# Tuning a minibinder against a DnaA C-terminal domain-containing protein

The target is the chromosomal replication initiator DnaA C-terminal domain-containing protein from Robiginitalea biformata.

Target sequence: MEELLQVISDYSRIPMDELREKTRVQRIIYYQFIFCYLALDQKIASAPDISRKLGRFDHSFARRSRRKIKEWLSYDKNLARDIQAIESTYYYRDRALIVRDLIGQMTWQQLSEIIDYAKSMGLETKAF

Starting binder sequence: MSKKSKKLDKKFDKLFGEVEKIVRELYEIAQELGINDEESKKKLMEAQKLIDSGLEKFFAGEKKEGVKEMKKAVKLLKKILKDFKSRR

The predicted pose of the binder on its target:
């Protein structure tokens, strides 16, 4: 559960602390709904555990959130893109980092070169 | 999600699994033989760019394009692997 919530936090730029709490902020609720949908679909945890992870003691919150996401997916292309990006990142993130590390060791990239490369892309990463 | 989208998910995962396997094997051979020539490094960097591009496109929902890029990555990695094995 923490790994998926961390991926959502990084993608949405919403801090983990805010994602864990009951809130009225619609943007945060949107990503909480995505979390419930993916956690149930991937069978990561029970609906009560998922709801409690988000500061909600009503165990039906996770199932209602999944139902709403399924409904919205029939017509909301932005939601579909967000879910695709989050799910794919969750599935591949650690695996891709291992591949990149192994190739990096074989190419003998120095830390300074890696830092310079990250800086050249830094406007995108600094937007956190 | 469409049947075509699910087929692309499986295909991409199969290709990425091949990338993982080949890169691990390349790493083992490179460590065993001390391979560090500039031509090998250039090809490995090219492969990394293709992998990154394939992942980027797949994450963005451009699944066909992601698969195409990952296929190119696998082809290049197999070529590098053949070269590394020939040096044993």
């Amino acid at each position: 559960m923490e790994e998926l919530l961390q991926v959502i936090s990084d993608y949405s730029r919403i801090p983990m602390d805010e994602l864990r709490e009951k809130t009225r902020v619609q943007r945060i609720i949107y990503y909480q709904f995505i979390f419930c949908y993916l956690a149930l679909d991937q069978k990561i945890a029970s609906a009560p555990d998922i709801s409690r992870k988000l500061g909600r003691f009503d165990h039906s919150f996770a199932r209602r959130s999944r139902r709403k996401i399924k409904e919205w997916l029939s017509y909301d292309k932005n939601l579909a893109r967000d879910i695709q990006a989050i799910e794919s990142t969750y599935y591949y993130r650690d695996r891709a980092l291992i591949v990149r590390d192994l190739i990096g060791q074989m190419t003998w990239q120095q830390l300074s070169e890696i830092i310079d490369y990250a800086k050249s892309m830094g406007l995108e990463t600094k937007a956190f | 999600m469409s049947k075509k989208s699910k087929k692309l998910d499986k295909k991409f995962d199969k290709l990425f699994g091949e990338v993982e396997k080949i890169v691990r094997e390349l790493y083992e051979i490179a460590q065993e033989l001390g391979i560090n020539d500039e031509e090998s490094k250039k090809k490995l960097m090219e492969a990394q760019k293709l992998i990154d591009s394939g992942l980027e496109k797949f994450f963005a929902g451009e699944k066909k394009e992601g698969v195409k890029e990952m296929k190119k990555a696998v082809k290049l990695l197999k070529k590098i692997l053949k070269d590394f094995k020939s040096r044993r």

All structures and outcomes here are computed predictions, and none has been tested experimentally.

## The binder's first two helices

Trial 1 makes the binder mutations V19L and L44I, a change predicted to hurt binding. In helix 1, Leu19 reaches target Val99, which the valine only grazes. In helix 2, Ile44 keeps the leucine's contacts with target Met106 and Thr107 and adds Ile103, while binder Val23 loses Ile103. The new branching may disturb neighbouring packing, so added contacts need not mean a better fit. The starting design remains the parent sequence, the best so far, on which the next mutations are made.

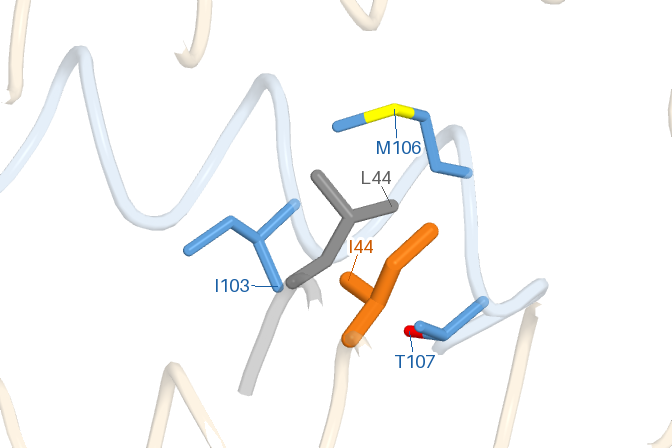
L44I beside target Ile103, Met106 and Thr107, with the old side chain gray, the new one orange and target residues blue. Only one of the repeated predictions is pictured each time, with dashes for its possible hydrogen bonds; a bond that most other predictions lack is treated as absent in the text.

In trial 2, the M1E and F16P variant is predicted to bind far worse. Binder position 1 makes no lasting contact either way. Binder Phe16 spans target Tyr92, Arg95 and Ala96, but proline reaches only Tyr92, and binder Asp13 loses its salt bridge to Arg95. Proline is the likelier culprit, since it both removes the aromatic ring and breaks helical hydrogen bonding.

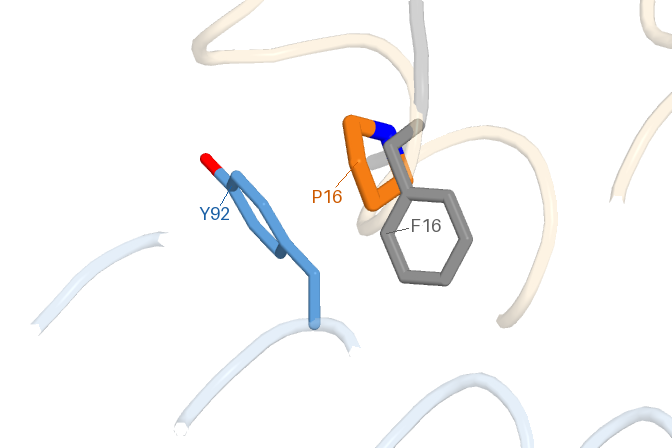
F16P near target Tyr92, with the old binder laid onto the new pose.

Trial 3 combines L44G and Q48L, which sharply diminish predicted affinity. In the parent sequence, Leu44 covers target Met106 and Thr107, and Gln48 lies against target Arg100 and Ile103. The variant cannot be placed reliably. Glycine removes a hydrophobic side chain and tends to loosen helices, though either mutation could be responsible.

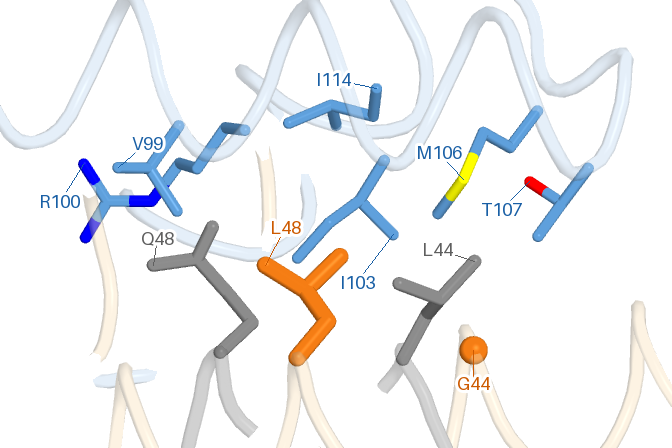
Q48L and L44G with target Arg100, Ile103, Met106 and Thr107.

For trial 4, Y27F with F58L, the computed binding call is a gain. Binder Phe27 still rests on target Leu102, Gln105 and Met106, giving up the tyrosine's hydrogen bond to Gln105. Binder Leu58 keeps the phenylalanine's contacts with target Ser88 and Tyr92 and the backbone hydrogen bond to Gln84. The contacts do not explain the gain, but the hydroxyl appears dispensable. Both mutations join the parent sequence.

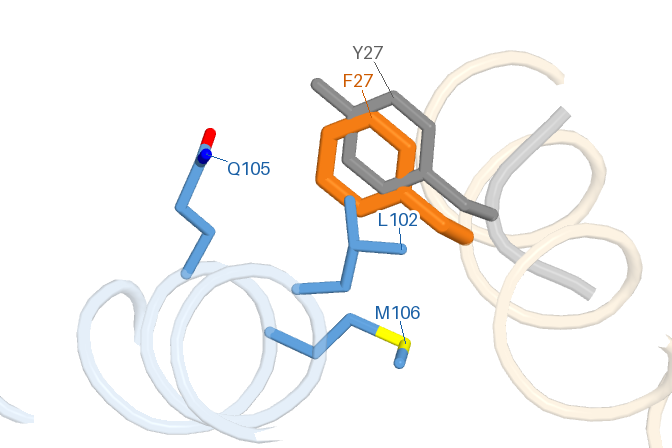
Y27F against target Leu102, Gln105 and Met106.

## The middle of the interface and its polar edges

Trial 5 introduces E38H and Q48W, a change predicted to do essentially nothing. Binder His38 drops the glutamate's hydrogen bond to target Gln110. Binder Trp48 retains target Arg100 and Ile103 and adds Val99. Elsewhere, binder Asp52 loses its salt bridge to Arg100, and binder Lys63 gains a hydrogen bond to target Gln84. Gains and losses may cancel, and the parent sequence stands.

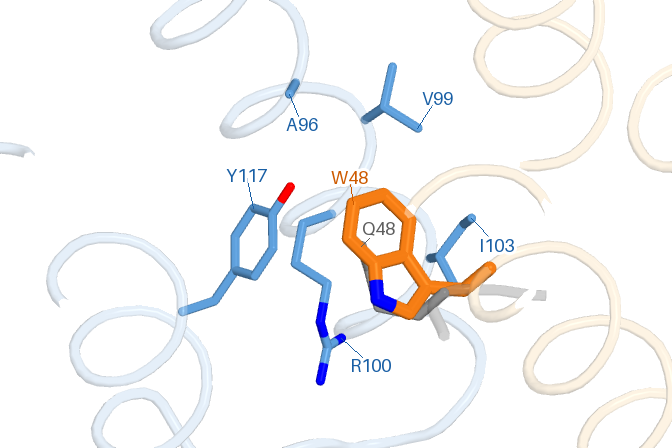
Q48W among target Val99, Arg100 and Ile103.

The trial 6 variant, F16L with L26E, binds far worse in the model. Binder Leu16 holds target Tyr92 and Arg95 but no longer reaches Ala96. Binder Glu26 still touches target Met106, now setting a charge where leucine offered a hydrophobic partner. Either could be costly, and distant contacts suffer too, including binder Phe59 with target Ser88.

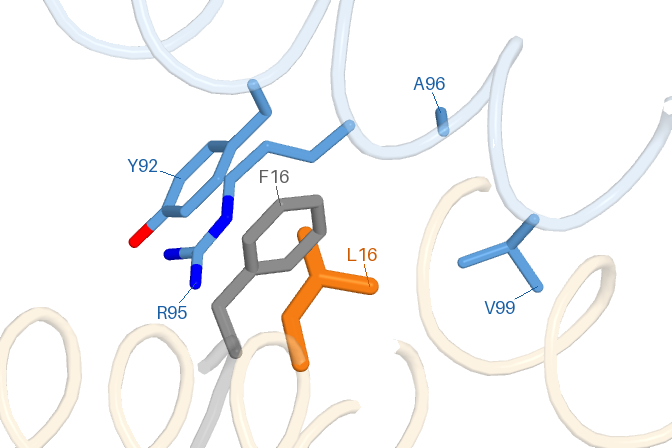
F16L beside target Tyr92, Arg95, Ala96 and Val99.

In trial 7, I35D and E38Q leave predicted affinity intact. Binder Ile35, in a loop, only brushes target Gln109, and aspartate makes no lasting contact. Binder Gln38 loses the hydrogen bond to target Gln110, as histidine does in trial 5, suggesting that this bond contributes little. Neither mutation is kept.

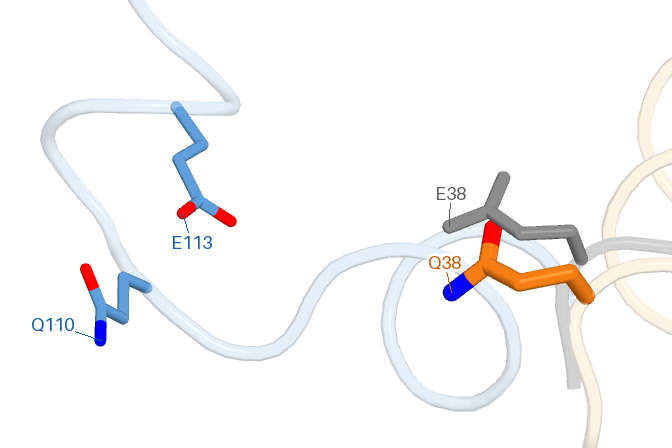
E38Q near target Gln110 and Glu113.

Trial 8 tests V23A and D52E, and the predicted binding call is no change. Binder Val23 nestles among target Val99, Leu102 and Ile103, whereas alanine just skims Leu102 and Met106. Binder Glu52 preserves the salt bridge to target Arg100 and also reaches Tyr117. Either the valine is dispensable or the longer acid compensates. The parent sequence stays.

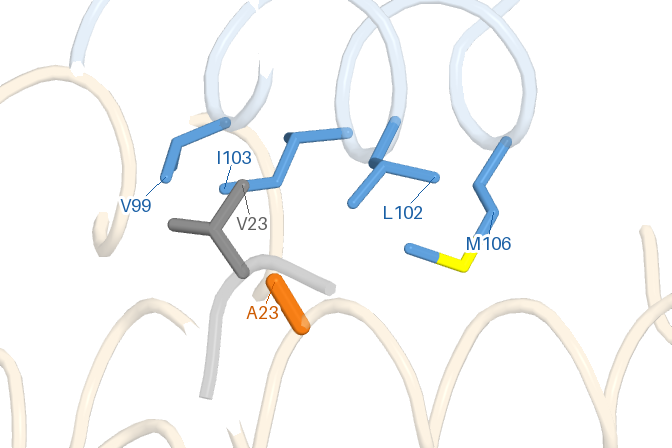
V23A facing target Val99, Leu102, Ile103 and Met106.

Trial 9 pairs D13E with Q48L, a change expected to hurt binding badly. Binder Glu13 keeps the hydrogen bond to target Tyr91 but loses the aspartate's hydrogen bond to Tyr92 and salt bridge to Arg95. Binder Leu48 holds target Ile103 but releases Arg100, and the pose shifts. The longer acid may misalign this polar network, although Q48L also features in trial 3 and could be to blame.

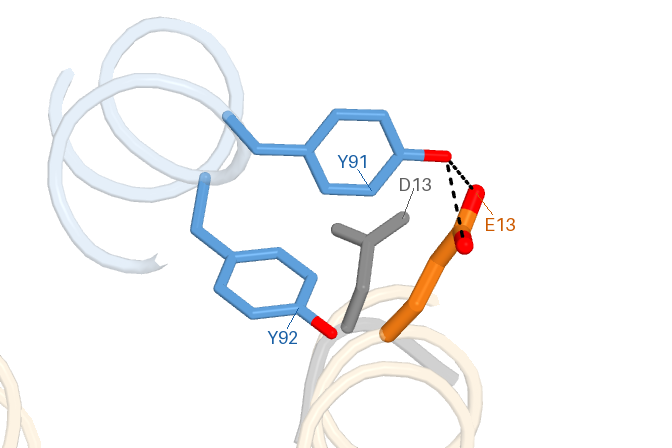
D13E beside target Tyr91 and Tyr92, with the old binder laid onto the new pose.

With E20N and L26F, the trial 10 variant is predicted to bind much worse. The model finds no dependable arrangement for the complex. Asparagine cannot supply binder Glu20's salt bridge to target Arg95, and phenylalanine may fit target Met106 less well than binder Leu26 does. The two effects cannot be separated.

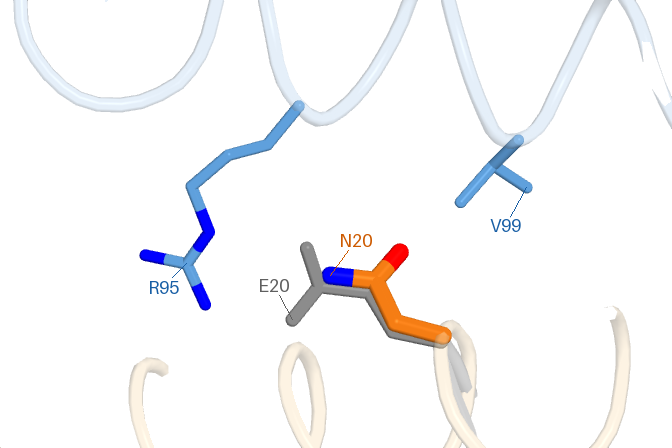
E20N near target Arg95 and Val99, with the variant laid onto the earlier design's pose.

## Around target Tyr92 and the Thr107 edge

In trial 11, K41V and L55Y greatly diminish modelled affinity. Binder Val41 still touches target Thr107 and Gln110 but loses the lysine's contact with Gln109, including a hydrogen bond to its backbone. At binder position 55, leucine lies against target Tyr92, whereas tyrosine meets Ala96 and hydrogen bonds to Arg100. That new bond evidently does not offset what the pair gives up.

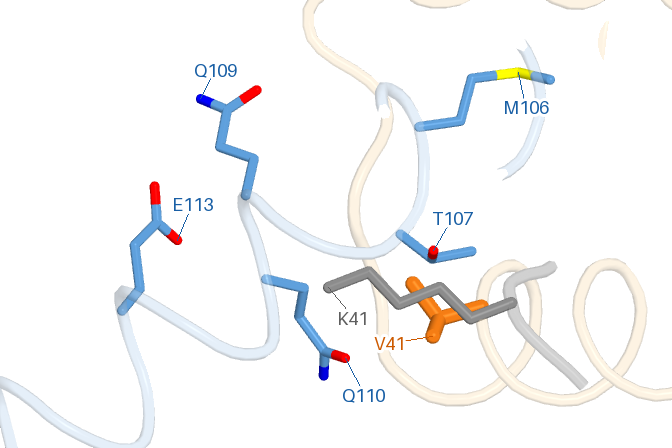
K41V with target Thr107, Gln109 and Gln110.

Trial 12 brings F12Q and E20V, and the computed binding call is a large loss. No trustworthy pose emerges. The mutations remove binder Phe12's ring from target Tyr92 and binder Glu20's charge from target Arg95. Both replacements of Glu20 accompany an uncertain pose, suggesting that the acid matters, though neither is tested alone.

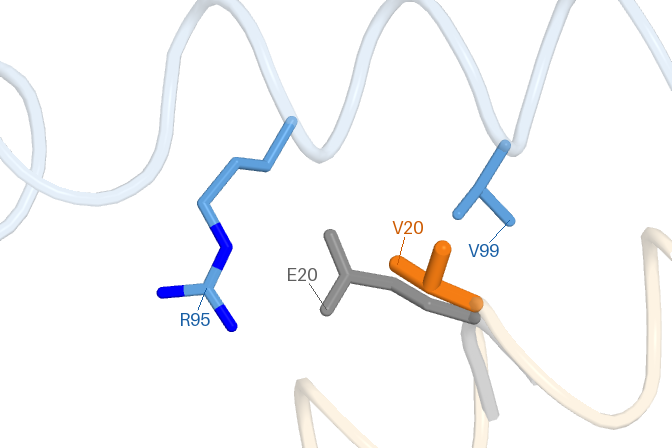
E20V near target Arg95 and Val99, with the variant laid onto the earlier design's pose.

In trial 13, the N36L and K41A change seems to do nothing to predicted binding. In the binder's loop, Leu36 abandons the asparagine's hydrogen bond to target Glu113 and only grazes Gln110. Binder Ala41 retains just target Thr107. The lysine's longer reach therefore looks optional, which points toward L55Y in trial 11, although valine could carry its own penalty. The parent sequence is unchanged.

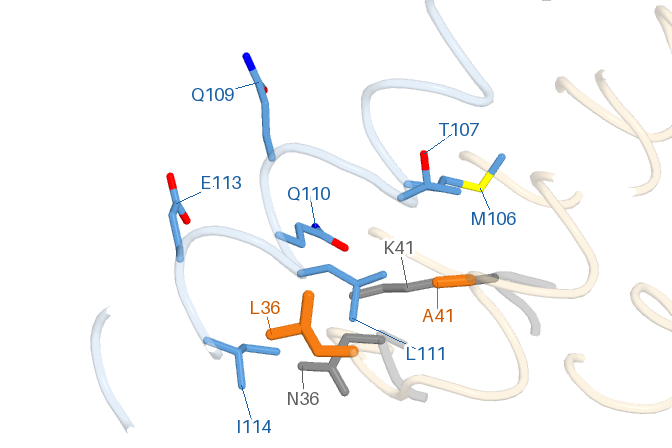
K41A and N36L near target Thr107, Gln109, Gln110 and Glu113.

The trial 14 variant, E56N with F59V, is predicted to bind better. Binder Glu56 has no stable partner, but asparagine hydrogen bonds to the backbone of target Phe128. Binder Val59 trades the phenylalanine's contacts with target Ser88, Thr89 and Tyr92 for Ala85, Ala127 and Phe128, and binder Lys63 gains a hydrogen bond to target Gln84. Together, a smaller side chain and a neutral amide may let the target's C-terminal tail settle against helix 2. Both enter the parent sequence.

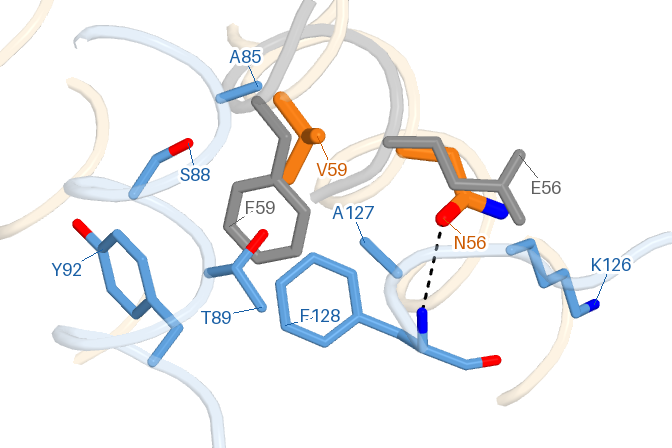
F59V and E56N with target Ala85, Tyr92, Ala127 and Phe128.

Trial 15 applies D52S and L55K, which diminish predicted affinity. Binder Ser52 loses the salt bridge to target Arg100. Binder Leu55 now touches target Tyr92 and Phe128, and lysine leaves both for Ala96. Since the salt bridge disappears without net cost in trial 5, replacing a hydrophobic side chain between aromatic rings with a charged one is the more plausible cause.

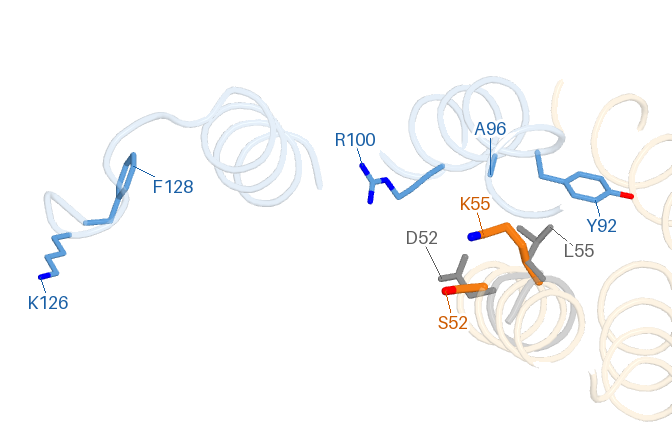
L55K and D52S near target Tyr92, Ala96, Arg100 and Phe128.

For N36W and L44D in trial 16, the predicted binding call is a heavy loss. The binder's position becomes uncertain. In the parent sequence, Asn36 now rests on target Trp108, and Leu44 on target Met106 and Thr107. A charge probably suits that largely nonpolar site poorly, and every replacement of Leu44 accompanies a loss, but the bulky tryptophan may contribute.

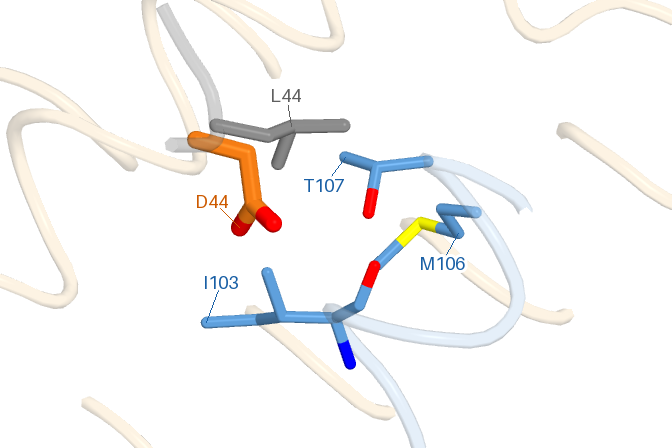
L44D by target Ile103, Met106 and Thr107, with the variant laid onto the earlier design's pose.

Trial 17 makes F12I and K63L, a change that hurts severely in the model. Again there is no reliable placement. Isoleucine replaces the binder ring that meets target Tyr92, and leucine in helix 3 cannot make the lysine's hydrogen bond to target Gln84. Read with trial 12, this suggests that position 12 needs its ring, rather than just any hydrophobic side chain.

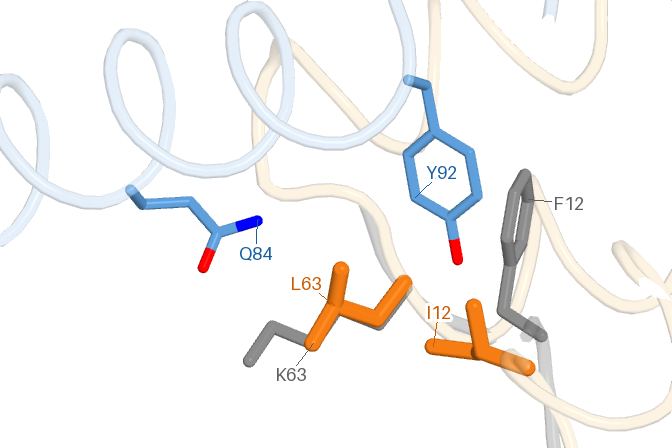
K63L and F12I near target Gln84 and Tyr92, with the variant laid onto the earlier design's pose.

In trial 18, the I51V and L55F variant is expected to bind worse. Binder Val51 loses the isoleucine's faint contacts with target Val99 and Ile103. Binder Phe55 keeps target Tyr92 and adds Ala96 and Met121, but loses Phe128. Like tyrosine and lysine, it reaches toward Ala96, so leucine's compact shape may suit this site best.

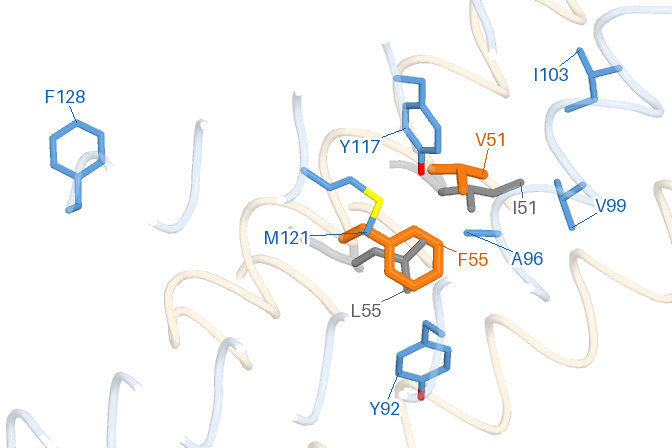
L55F and I51V with target Tyr92, Ala96, Met121 and Phe128.

Trial 19 tests D9I and F84V, which leave computed affinity intact. Binder Asp9 only skims target Tyr92, binder Phe84 only skims target Met106, and neither replacement makes steady contact. Binder Lys63 also loses its hydrogen bond to target Gln84, so that bond seems expendable. Neither mutation is retained.

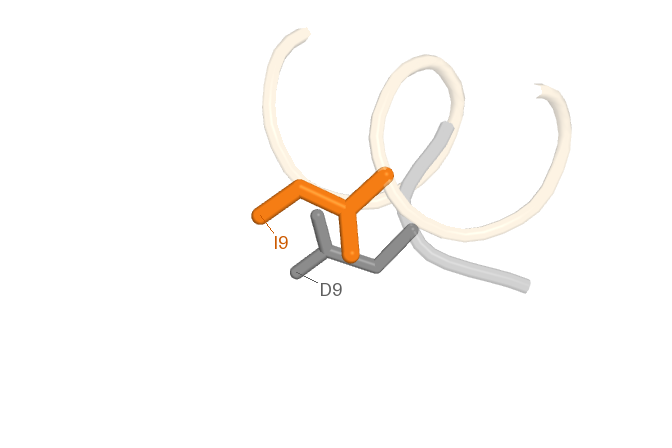
D9I, with no target residue close enough to be drawn.

## The whole interface

The best design carries Y27F, E56N, F58L and F59V. It is predicted to bind far better than the starting design, with a confidently modelled interface.

Final binder sequence: MSKKSKKLDKKFDKLFGEVEKIVRELFEIAQELGINDEESKKKLMEAQKLIDSGLNKLVAGEKKEGVKEMKKAVKLLKKILKDFKSRR

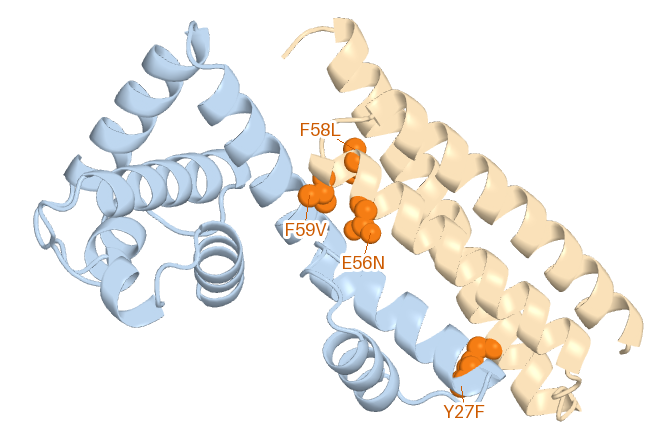
The final complex, target pale blue and binder pale orange, with side chains that differ from the start as orange spheres.

Because mutations come in pairs, preferences at single positions are inferences. The predictions favor aromatic rings at binder positions 12 and 16 against target Tyr92, alongside the acids Asp13 and Glu20 engaging target Arg95. They favor leucine at binder positions 26 and 44 against target Met106, with Phe27 nearby, and at 55 between target Tyr92 and Phe128. Binder Asn56, Leu58 and Val59 complete that end, offering an amide to the target tail's backbone and modest hydrophobic side chains to the surrounding surface.

The binder's polar contacts from positions 36, 38, 41 and 63 look negotiable. The predictions argue against proline or glycine at helical contact sites, charges at binder positions 26, 44 and 55, aromatic bulk at 55, leucine at 48, and any weakening of the network around target Tyr92 and Arg95.